The target was the endoribonuclease YbeY from a Chloroflexota bacterium.

Target sequence: MPRHVIDISNDVESAIDVKATWLRRVVRGALASADLRDAVEVGLLLTGDDRVRQLNRDYRGEDRTTDVLAFALEESEVAFPRPSDALPSLGQVPSDALPSLGQVVVSYPQAVRQAAEYGHTVEREVAFLVVHGLLHLLGFDHQRPDDEARMLSKQEAIMTSLGLPRT

Starting binder sequence: SEEIEKAVKEFVKKILREVKEAVKKKKNFDFEEVIAELAKMSEETLRKVLKELKEEIKHGKLPVEVKIILFFIIKVIKKMLKSL

Predicted complex (target, then binder):
């Protein structure tokens, strides 16, 4: 498995019930399921509702809060295997310089509310949102119904492999 | 040229400093000023700024919040280049 660089940041004012080491395992597990040939850099930010609304408005043009955002540089910057696609080469990248897959931003307070609403742990809900954001970065977010179902199926498989199946 | 490369590196260093400051102080970054400066640049200079920003993301140990802002600036530069 490639040595991915996973940067985790937290600016939530309250104490959070998830540990960075556990979040890194979630991210590594999700990246392993994508079968990447080369190591990537990816960032994860746990933050509050106000910051997510600001980011959504300023960078996505949507003035509303949400549970997760994904920020990718460009598809052409990072190569991902697809069933029918040839992989572009990353062979010119120095060993200490990794291409960025992107950044995932999760609202922790929203995750807490959704965990209570759905009847599962905060850890499970945060992991779900992180995996969802990572799948967006990996290019699984398409507008057609077949693509959406494929994304949900992949997400469920990843969650199960992490020991977090639906309850 | 050497003058263009030096100016590009100084601009990117300035942007990084301002972005890091905004993130540290939990303030919104002022995109309007940066956009105005970018709009004055030639295509050659914009391409060099774009390349330098991408190198900072790949090589720098930058906080996630800083990278998000840099991703947006890169998106703006790409849009400007597309319209040339």
């Amino acid at each position: 498995m490639p040595r991915h660089v996973i940067d985790i940041s937290n600016d939530v004012e309250s104490a959070i019930d998830v540990k960075a080491t556990w979040l890194r395992r979630v991210v590594r597990g999700a990246l392993a399921s994508a079968d990447l040939r080369d190591a990537v850099e990816v960032g994860l930010l746990l933050t509050g509702d106000d910051r997510v609304r600001q980011l959504n408005r300023d960078y996505r043009g949507e003035d509303r809060t949400t549970d997760v955002l994904a920020f990718a540089l460009e598809e052409s910057e990072v190569a991902f295997p697809r069933p029918s696609d040839a992989l572009p080469s990353l062979g010119q990248v120095p060993s200490d310089a990794l291409p960025s897959l992107g950044q995932v931003v999760v609202s922790y307070p929203q995750a807490v509310r959704q965990a209570a609403e759905y009847g599962h742990t905060v850890e499970r809900e945060v992991a779900f949102l992180v995996v969802h954001g990572l799948l967006h970065l990996l290019g699984f977010d398409h507008q057609r119904p077949d693509d959406e179902a494929r994304m949900l199926s992949k997400q469920e498989a990843i969650m199960t492999s992490l020991g977090l199946p639906r309850t | 040229s050497e003058e263009i490369e030096k100016a590009v590196k100084e601009f990117v260093k300035k942007i990084l400093r301002e972005v890091k400051e905004a993130v540290k102080k939990k303030k919104n970054f002022d995109f309007e000023e940066v956009i105005a400066e970018l709009a004055k640049m030639s295509e050659e200079t914009l391409r060099k700024v774009l390349k330098e920003l991408k190198e900072e993301i790949k090589h720098g140990k930058l906080p996630v919040e800083v990278k998000i802002i840099l991703f947006f600036i890169i998106k703006v530069i790409k849009k400007m280049l597309k319209s040339l």

Every structure and every effect on binding described here was predicted by computation, not measured.

Round 1 introduced I68→V/F72→I into helix 4 of the binder, where neither original residue had assignable contacts because the starting design lacked a reliable pose. Predicted binding after these mutations was much stronger, and the variant became the parent. V68 lay against target L55, F71 and Q103, and I72 against target D58, Y59 and F71. The smaller, β-branched pair probably fitted this largely hydrophobic patch better, although their contributions were not separated.

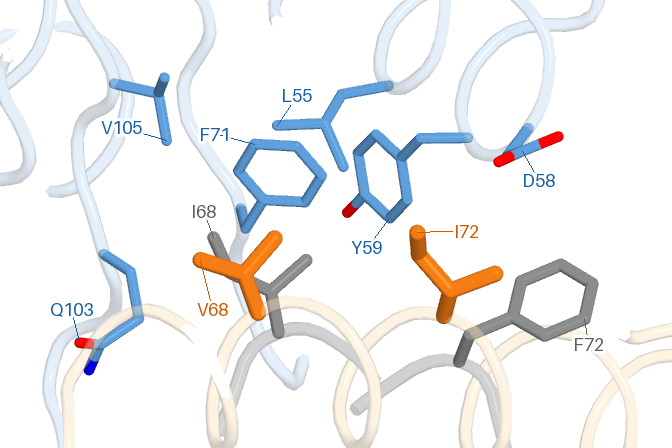
Binder mutations I68→V/F72→I near target L55, D58, Y59, F71 and Q103, with old side chains gray, new ones orange and target residues blue. Here and below, any dashes link polar atoms that lie close in one sampled model; some don't hold up in repeat predictions, and the text doesn't count them.

Round 2 made E65→T/F71→M in helix 4. Binder E65 had hydrogen-bonded to target S9 and touched L45, while binder F71 had covered target F71, A72, L73, G102 and Q103. The variant was expected to bind less tightly than the parent. T65 only grazed the target, M71 no longer reached target A72 or G102, and the salt bridge from binder K78 to target E74 disappeared. The lost polar bonds may have contributed.

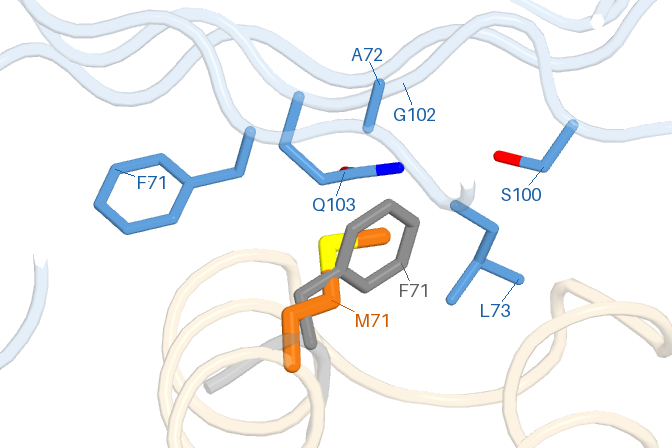
Binder F71→M beside target F71, A72, L73, G102 and Q103.

In round 3, K26→Y/K67→Y replaced a loop lysine that brushed target R51 and a helix 4 lysine that formed salt bridges with target D7 and E41. According to the prediction, the binder became much worse at holding the target. No reliable pose remained. Tyrosine cannot balance those two acidic strand residues, making position 67 the likelier cause.

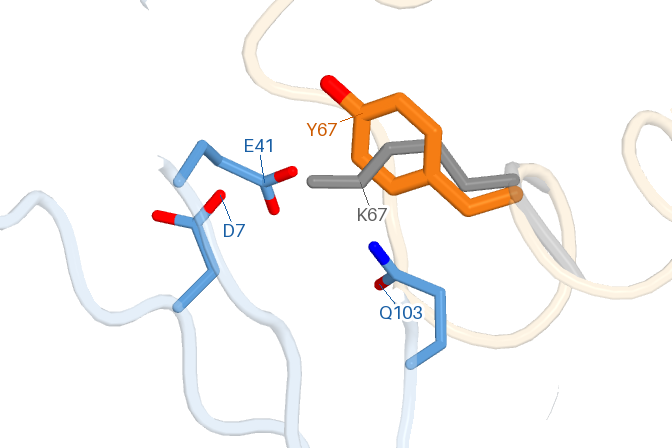
Binder K67→Y, laid onto the parent's pose, with target D7, E41 and Q103.

Round 4 combined K54→G/V64→Q/I74→F/K75→L. In the parent, K54 paired with target E74, V64 sat on target D7, S9, G43 and L45, I74 touched target L73, and K75 hydrogen-bonded to the backbone of target Y59. If tested, this variant would be expected to fall far behind the parent. It could not be placed with confidence, possibly because two polar bonds were removed while a compact nonpolar contact became longer and polar.

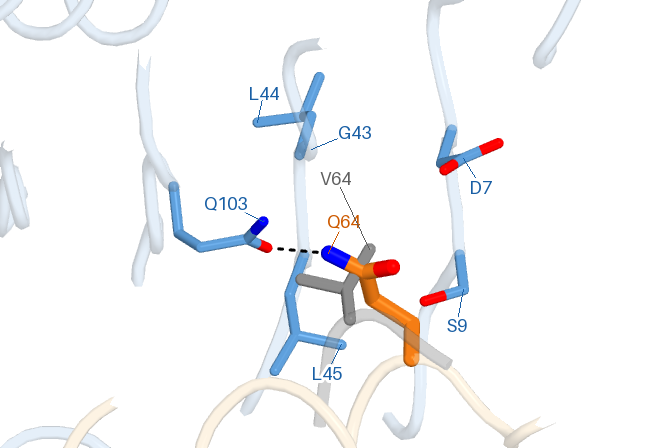
Binder V64→Q with target D7, S9, G43 and L45.

Round 5 tried N28→Q/H59→G. The binder's loop residue N28 had hydrogen-bonded to target Q54, and H59 in helix 3 had rested on target A97. Carrying these mutations, the binder was predicted to bind about as well as the parent, which was retained. Q28 touched target Q54 without the hydrogen bond, while G59 made a backbone hydrogen bond to target L98. The loss and gain may have offset each other.

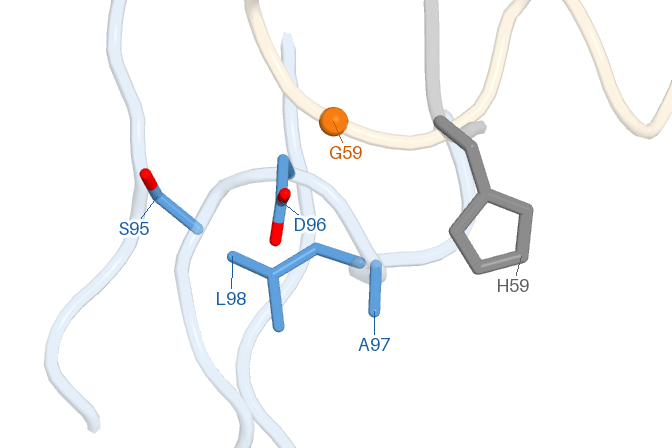
Binder H59→G near target D96, A97 and L98, with the parent laid onto the new pose.

Round 6 introduced K58→E/E65→R/F71→L/I72→V. Binder K58 had touched target A97, E65 had bonded to target S9, and F71 and I72 had both leaned on target F71. Computed binding was much weaker. The variant had no dependable pose, and the two charge reversals could not be distinguished from the trimming of two central hydrophobic side chains.

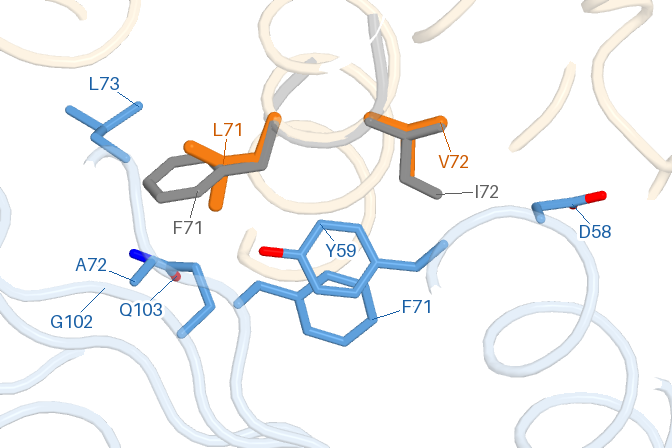
Binder F71→L/I72→V, laid onto the parent's pose, with target D58, Y59, F71 and L73.

In round 7, I57→L/I72→T changed a helix 3 residue that skimmed target L73 and S100, together with the isoleucine on target D58, Y59 and F71. The model suggested that this variant would bind less tightly than the parent. L57 settled against target L73, but T72 lost target F71. Threonine is β-branched like isoleucine, yet was probably too short and polar to reach and cover that ring.

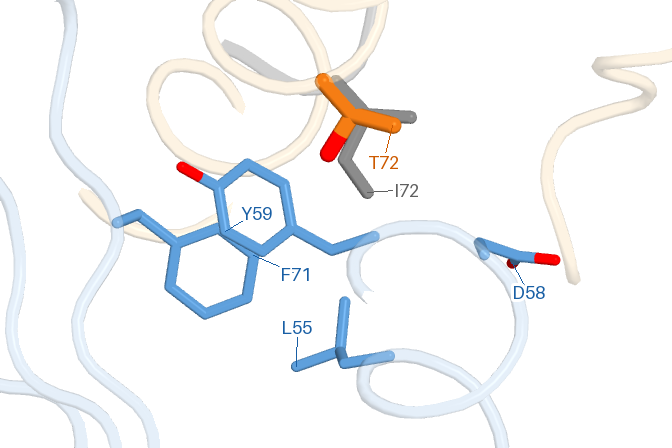
Binder I72→T with target L55, D58, Y59 and F71.

Round 8 made K67→Q/F71→L, at the binder lysine bridging target D7 and E41 and the phenylalanine spanning target F71–L73, G102 and Q103. By prediction, the pair left the binder far worse at holding the target. Q67 hydrogen-bonded to target Q103 but formed no salt bridges, and L71 kept only target F71 and L73. A neutral amide was probably a poor substitute for the charge, though the leucine may also have mattered.

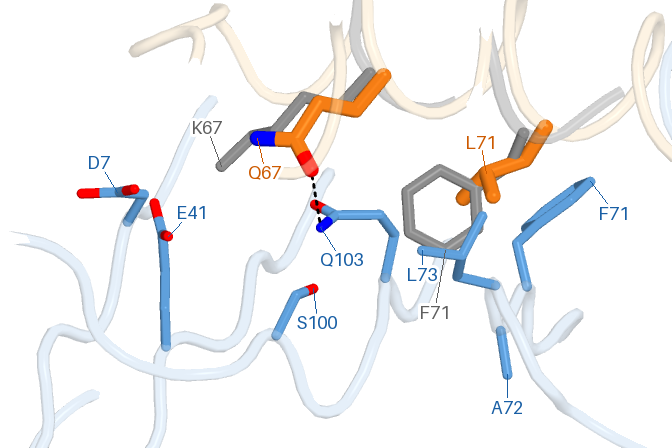
Binder K67→Q/F71→L with target D7, E41, F71, L73 and Q103.

Round 9 combined N28→Q/F31→Y/I72→Y/K75→E. Binder N28 had contacted target Q54, F31 in helix 2 had touched target D58, and I72 and K75 had shared target Y59. In a test, the variant would be expected to trail the parent by a wide margin. Q28 and Y31 made little or no contact, Y72 lay on target Q54, L55 and D58, and E75 lost the backbone hydrogen bond. Binder V68 also lost target F71, suggesting that the bulky tyrosine at 72 disturbed the seating of helix 4.

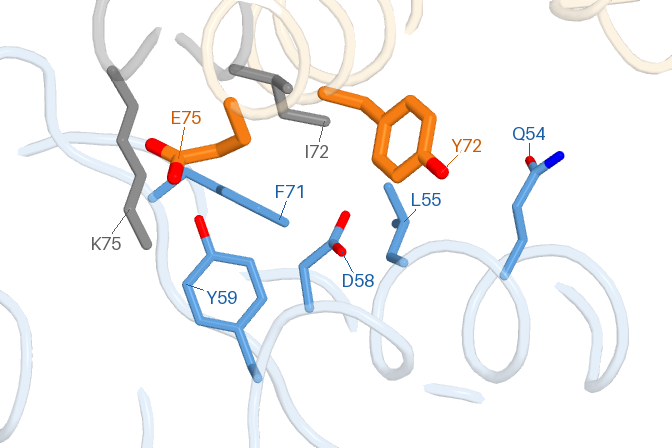
Binder I72→Y/K75→E with target Q54, L55, D58, Y59 and F71.

Round 10 tried K26→E/I72→L, changing the lysine at the fringe of target R51 and the isoleucine against target D58, Y59 and F71. With these mutations, the design was predicted to be a much weaker binder than the parent. E26 made no lasting contact, and L72 touched the same three residues as before. The contacts did not explain the drop, although the exact shape of isoleucine may have mattered.

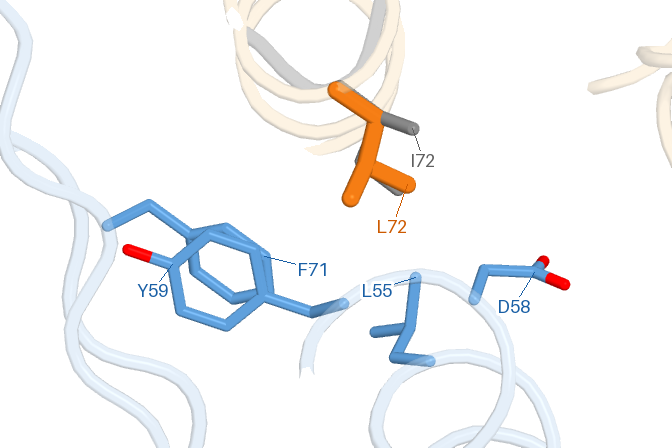
Binder I72→L with target L55, D58, Y59 and F71.

In round 11, F31→H/V68→I altered the binder residue on target D58 and the one on target L55, F71 and Q103. Modelled binding was about the same, and the parent was kept. H31 still touched target D58 and I68 additionally reached target L45 and V105, while binder K78 lost its salt bridge. Position 68 apparently had room for isoleucine, which pointed to F72→I as the more important mutation of round 1.

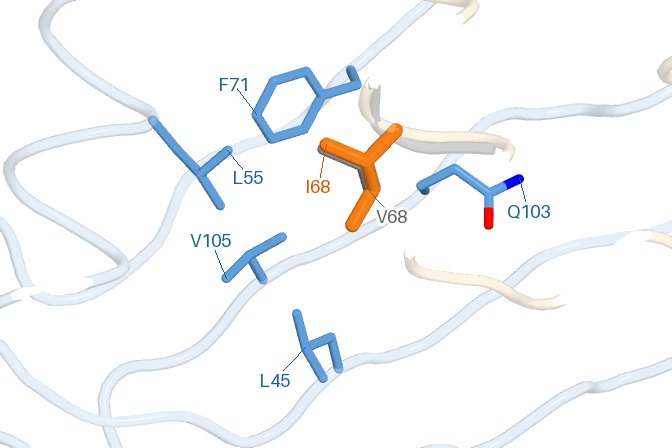
Binder V68→I with target L45, L55, F71, Q103 and V105.

Round 12 introduced I57→L/E65→N/K67→A/V68→F. Binder I57 had been marginal to the interface, whereas E65 had bonded to target S9, K67 to target D7 and E41, and V68 had nestled against target L55 and F71. The variant was expected to bind far less tightly than the parent. No credible pose emerged. Removal of the lysine's charge and crowding by phenylalanine were both plausible causes.

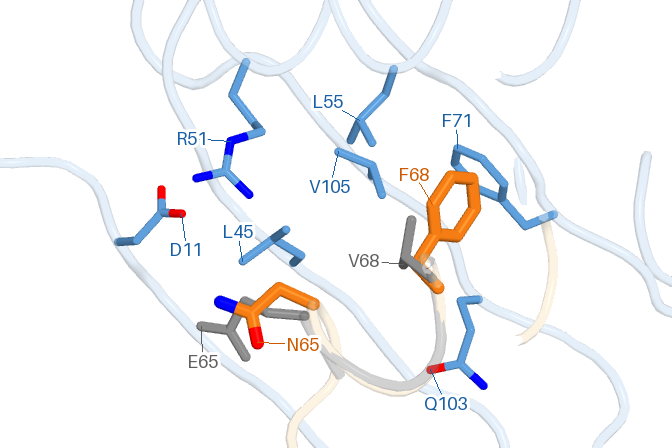
Binder E65→N/V68→F, laid onto the parent's pose, with target D11, L45, L55, F71 and Q103.

Round 13 made N28→H/K58→F/H59→R/F71→I. Binder N28 had bonded to target Q54, K58 and H59 had touched target A97, and F71 had spread over target F71–L73, G102 and Q103. According to the prediction, the binder became better at holding the target, and this variant became the parent. H28 preserved the hydrogen bond, R59 made only glancing contact, and I71 kept just target F71 and L73. F58 lay against target L73, V93, P94, P99 and S100. An aromatic ring among these mostly nonpolar loop residues was the likeliest source of the gain, but it was not tested alone.

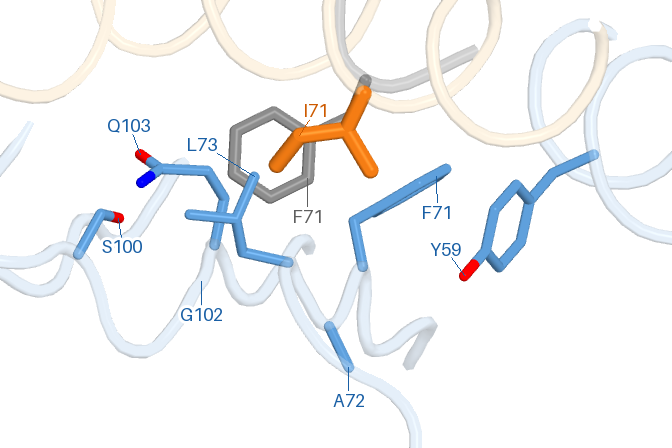
Binder F71→I with target F71, A72, L73, G102 and Q103.

Round 14 combined H28→M/R59→K/I72→K/K78→R. Binder H28 had bonded to target Q54, R59 had brushed target P94 and A97, I72 had occupied its patch on target Y59 and F71, and K78 had bound target E74 and the L73 backbone. If tested, the variant would be predicted to finish well behind the parent. The pose shifted. R78 kept both bonds, but M28 only grazed target D58, K59 and K72 had no stable contacts, and binder F58 lost target L73 and V93. A charge at the hydrophobic position 72 probably helped to unseat the binder.

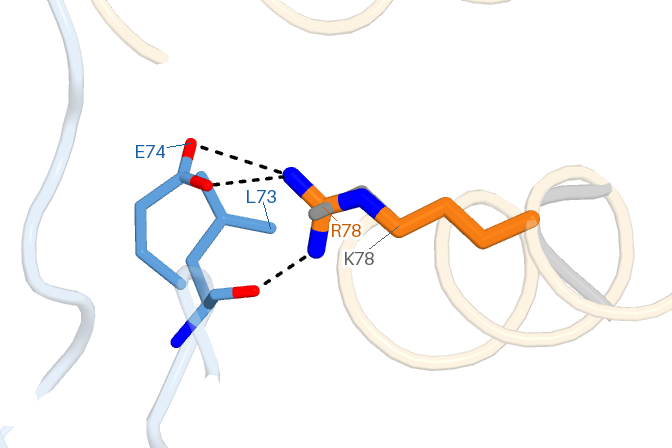
Binder K78→R with target L73 and E74, the parent being laid onto the new pose.

In round 15, R59→K/K67→Q replaced the arginine at the edge of target P94 and A97 and the lysine paired with target D7 and E41. Carrying both, the design was computed to bind much more weakly than the parent. K59 made no persistent contact, and binder F58 lost target V93 and S100. Q67 hydrogen-bonded to target E41, S100 and Q103, but, as in round 8, neutral bonds apparently could not replace the salt bridges.

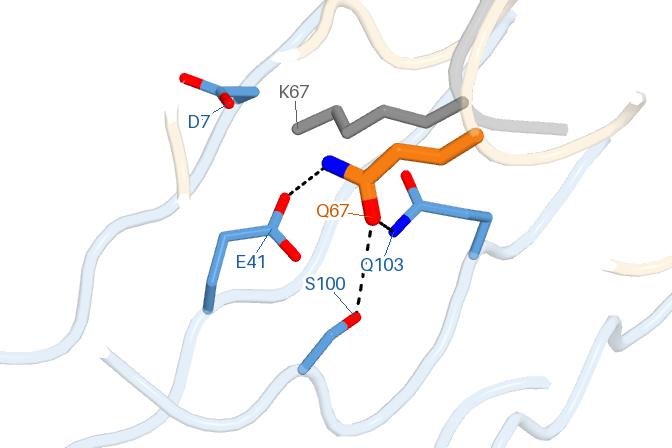
Binder K67→Q with target D7, E41, S100 and Q103.

Round 16 tried F31→Y/R59→K/K67→V/K75→R. Binder F31 had touched target D58, R59 had skirted target A97, K67 had bridged target D7 and E41, and K75 had bonded to the backbone of target Y59. Predicted binding was far weaker. No reliable pose was found. This matched every other variant lacking K67, although the accompanying mutations could have contributed.

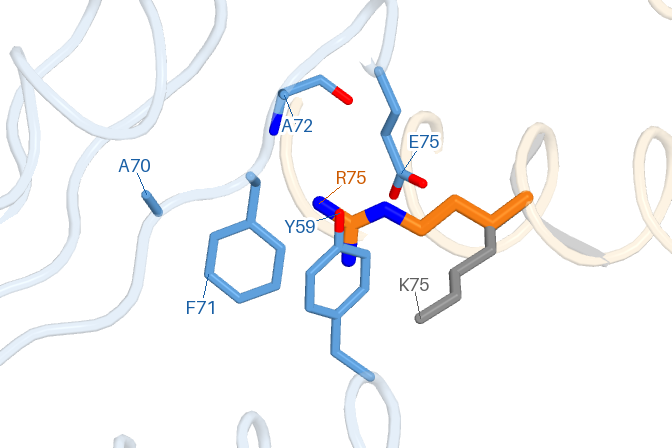
Binder K75→R, laid onto the parent's pose, with target Y59, F71, A72 and E75.

Round 17 introduced V76→K/K78→R in helix 4. Binder V76 had no regular target contact, and K78 had bound target E74 and the L73 backbone. The variant was predicted to bind more tightly than the parent and replaced it. K76 just reached target D58, while R78 kept both bonds and also lay against target E75, with which binder K82 now formed a salt bridge. Added positive charge and the broader arginine head probably suited this acidic edge, though neither mutation was isolated.

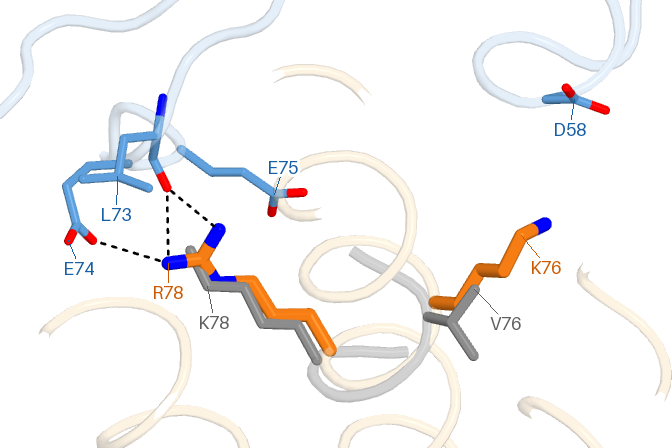
Binder V76→K/K78→R with target D58, L73, E74 and E75.

Round 18 made H28→Q/V64→K/E65→L/K75→Q. Binder H28 had touched target Q54, V64 had sat on the target strands around S9 and G43, and E65 and K75 had bonded to target S9 and Y59, respectively. The prediction made the binder much worse at holding the target. Q28 kept its contact, L65 moved to target R51 and L55, and Q75 bonded to the backbone of target A72 instead. K64 formed a salt bridge with target D7 while binder K67 lost its own, suggesting that the new lysine competed with an existing anchor.

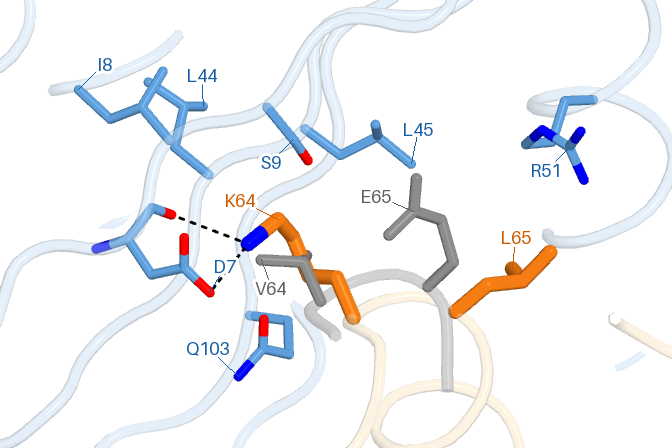
Binder V64→K/E65→L with target D7, S9, L45 and R51.

The best design overall came from round 17 and carried N28→H/K58→F/H59→R/I68→V/F71→I/F72→I/V76→K/K78→R. It had a confidently modelled interface and was predicted to bind far better than the starting design.

Final binder sequence: SEEIEKAVKEFVKKILREVKEAVKKKKHFDFEEVIAELAKMSEETLRKVLKELKEEIFRGKLPVEVKVILIIIIKKIRKMLKSL

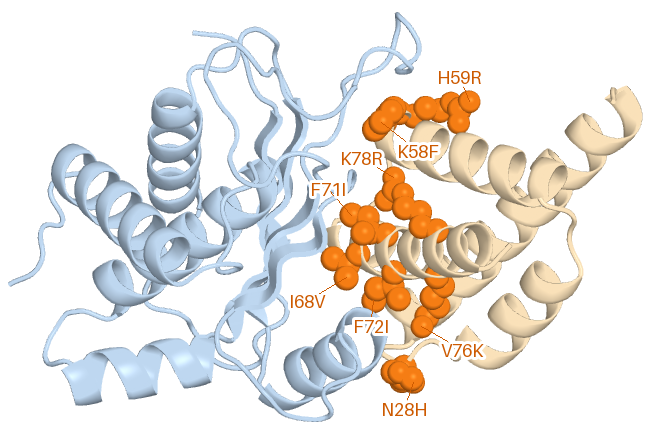
The final complex, with the target pale blue, the binder pale orange and side chains that differ from the start as orange spheres.

The predictions favored a binder whose helix 4 presented compact hydrophobic side chains: valine at 64 on the target strands, valine or isoleucine at 68 against target L55 and F71, and isoleucine at 71 and 72 around target F71 and Y59. Phenylalanine at binder position 58 extended this surface to target L73, V93 and P99. Around it, the favored polar residues were binder K67 for target D7 and E41, E65 for target S9, K75 for the backbone of target Y59, and K54, R78 and K82 for target E74 and E75.

The clearest things to avoid were removing the charge at binder position 67 and replacing I72, even with leucine, since all such variants were predicted to bind more weakly. Long polar residues at 64, phenylalanine at 68 and replacements of E65 or K75 were also disfavored. Because mutations were always made in combination, each of these preferences remained an inference.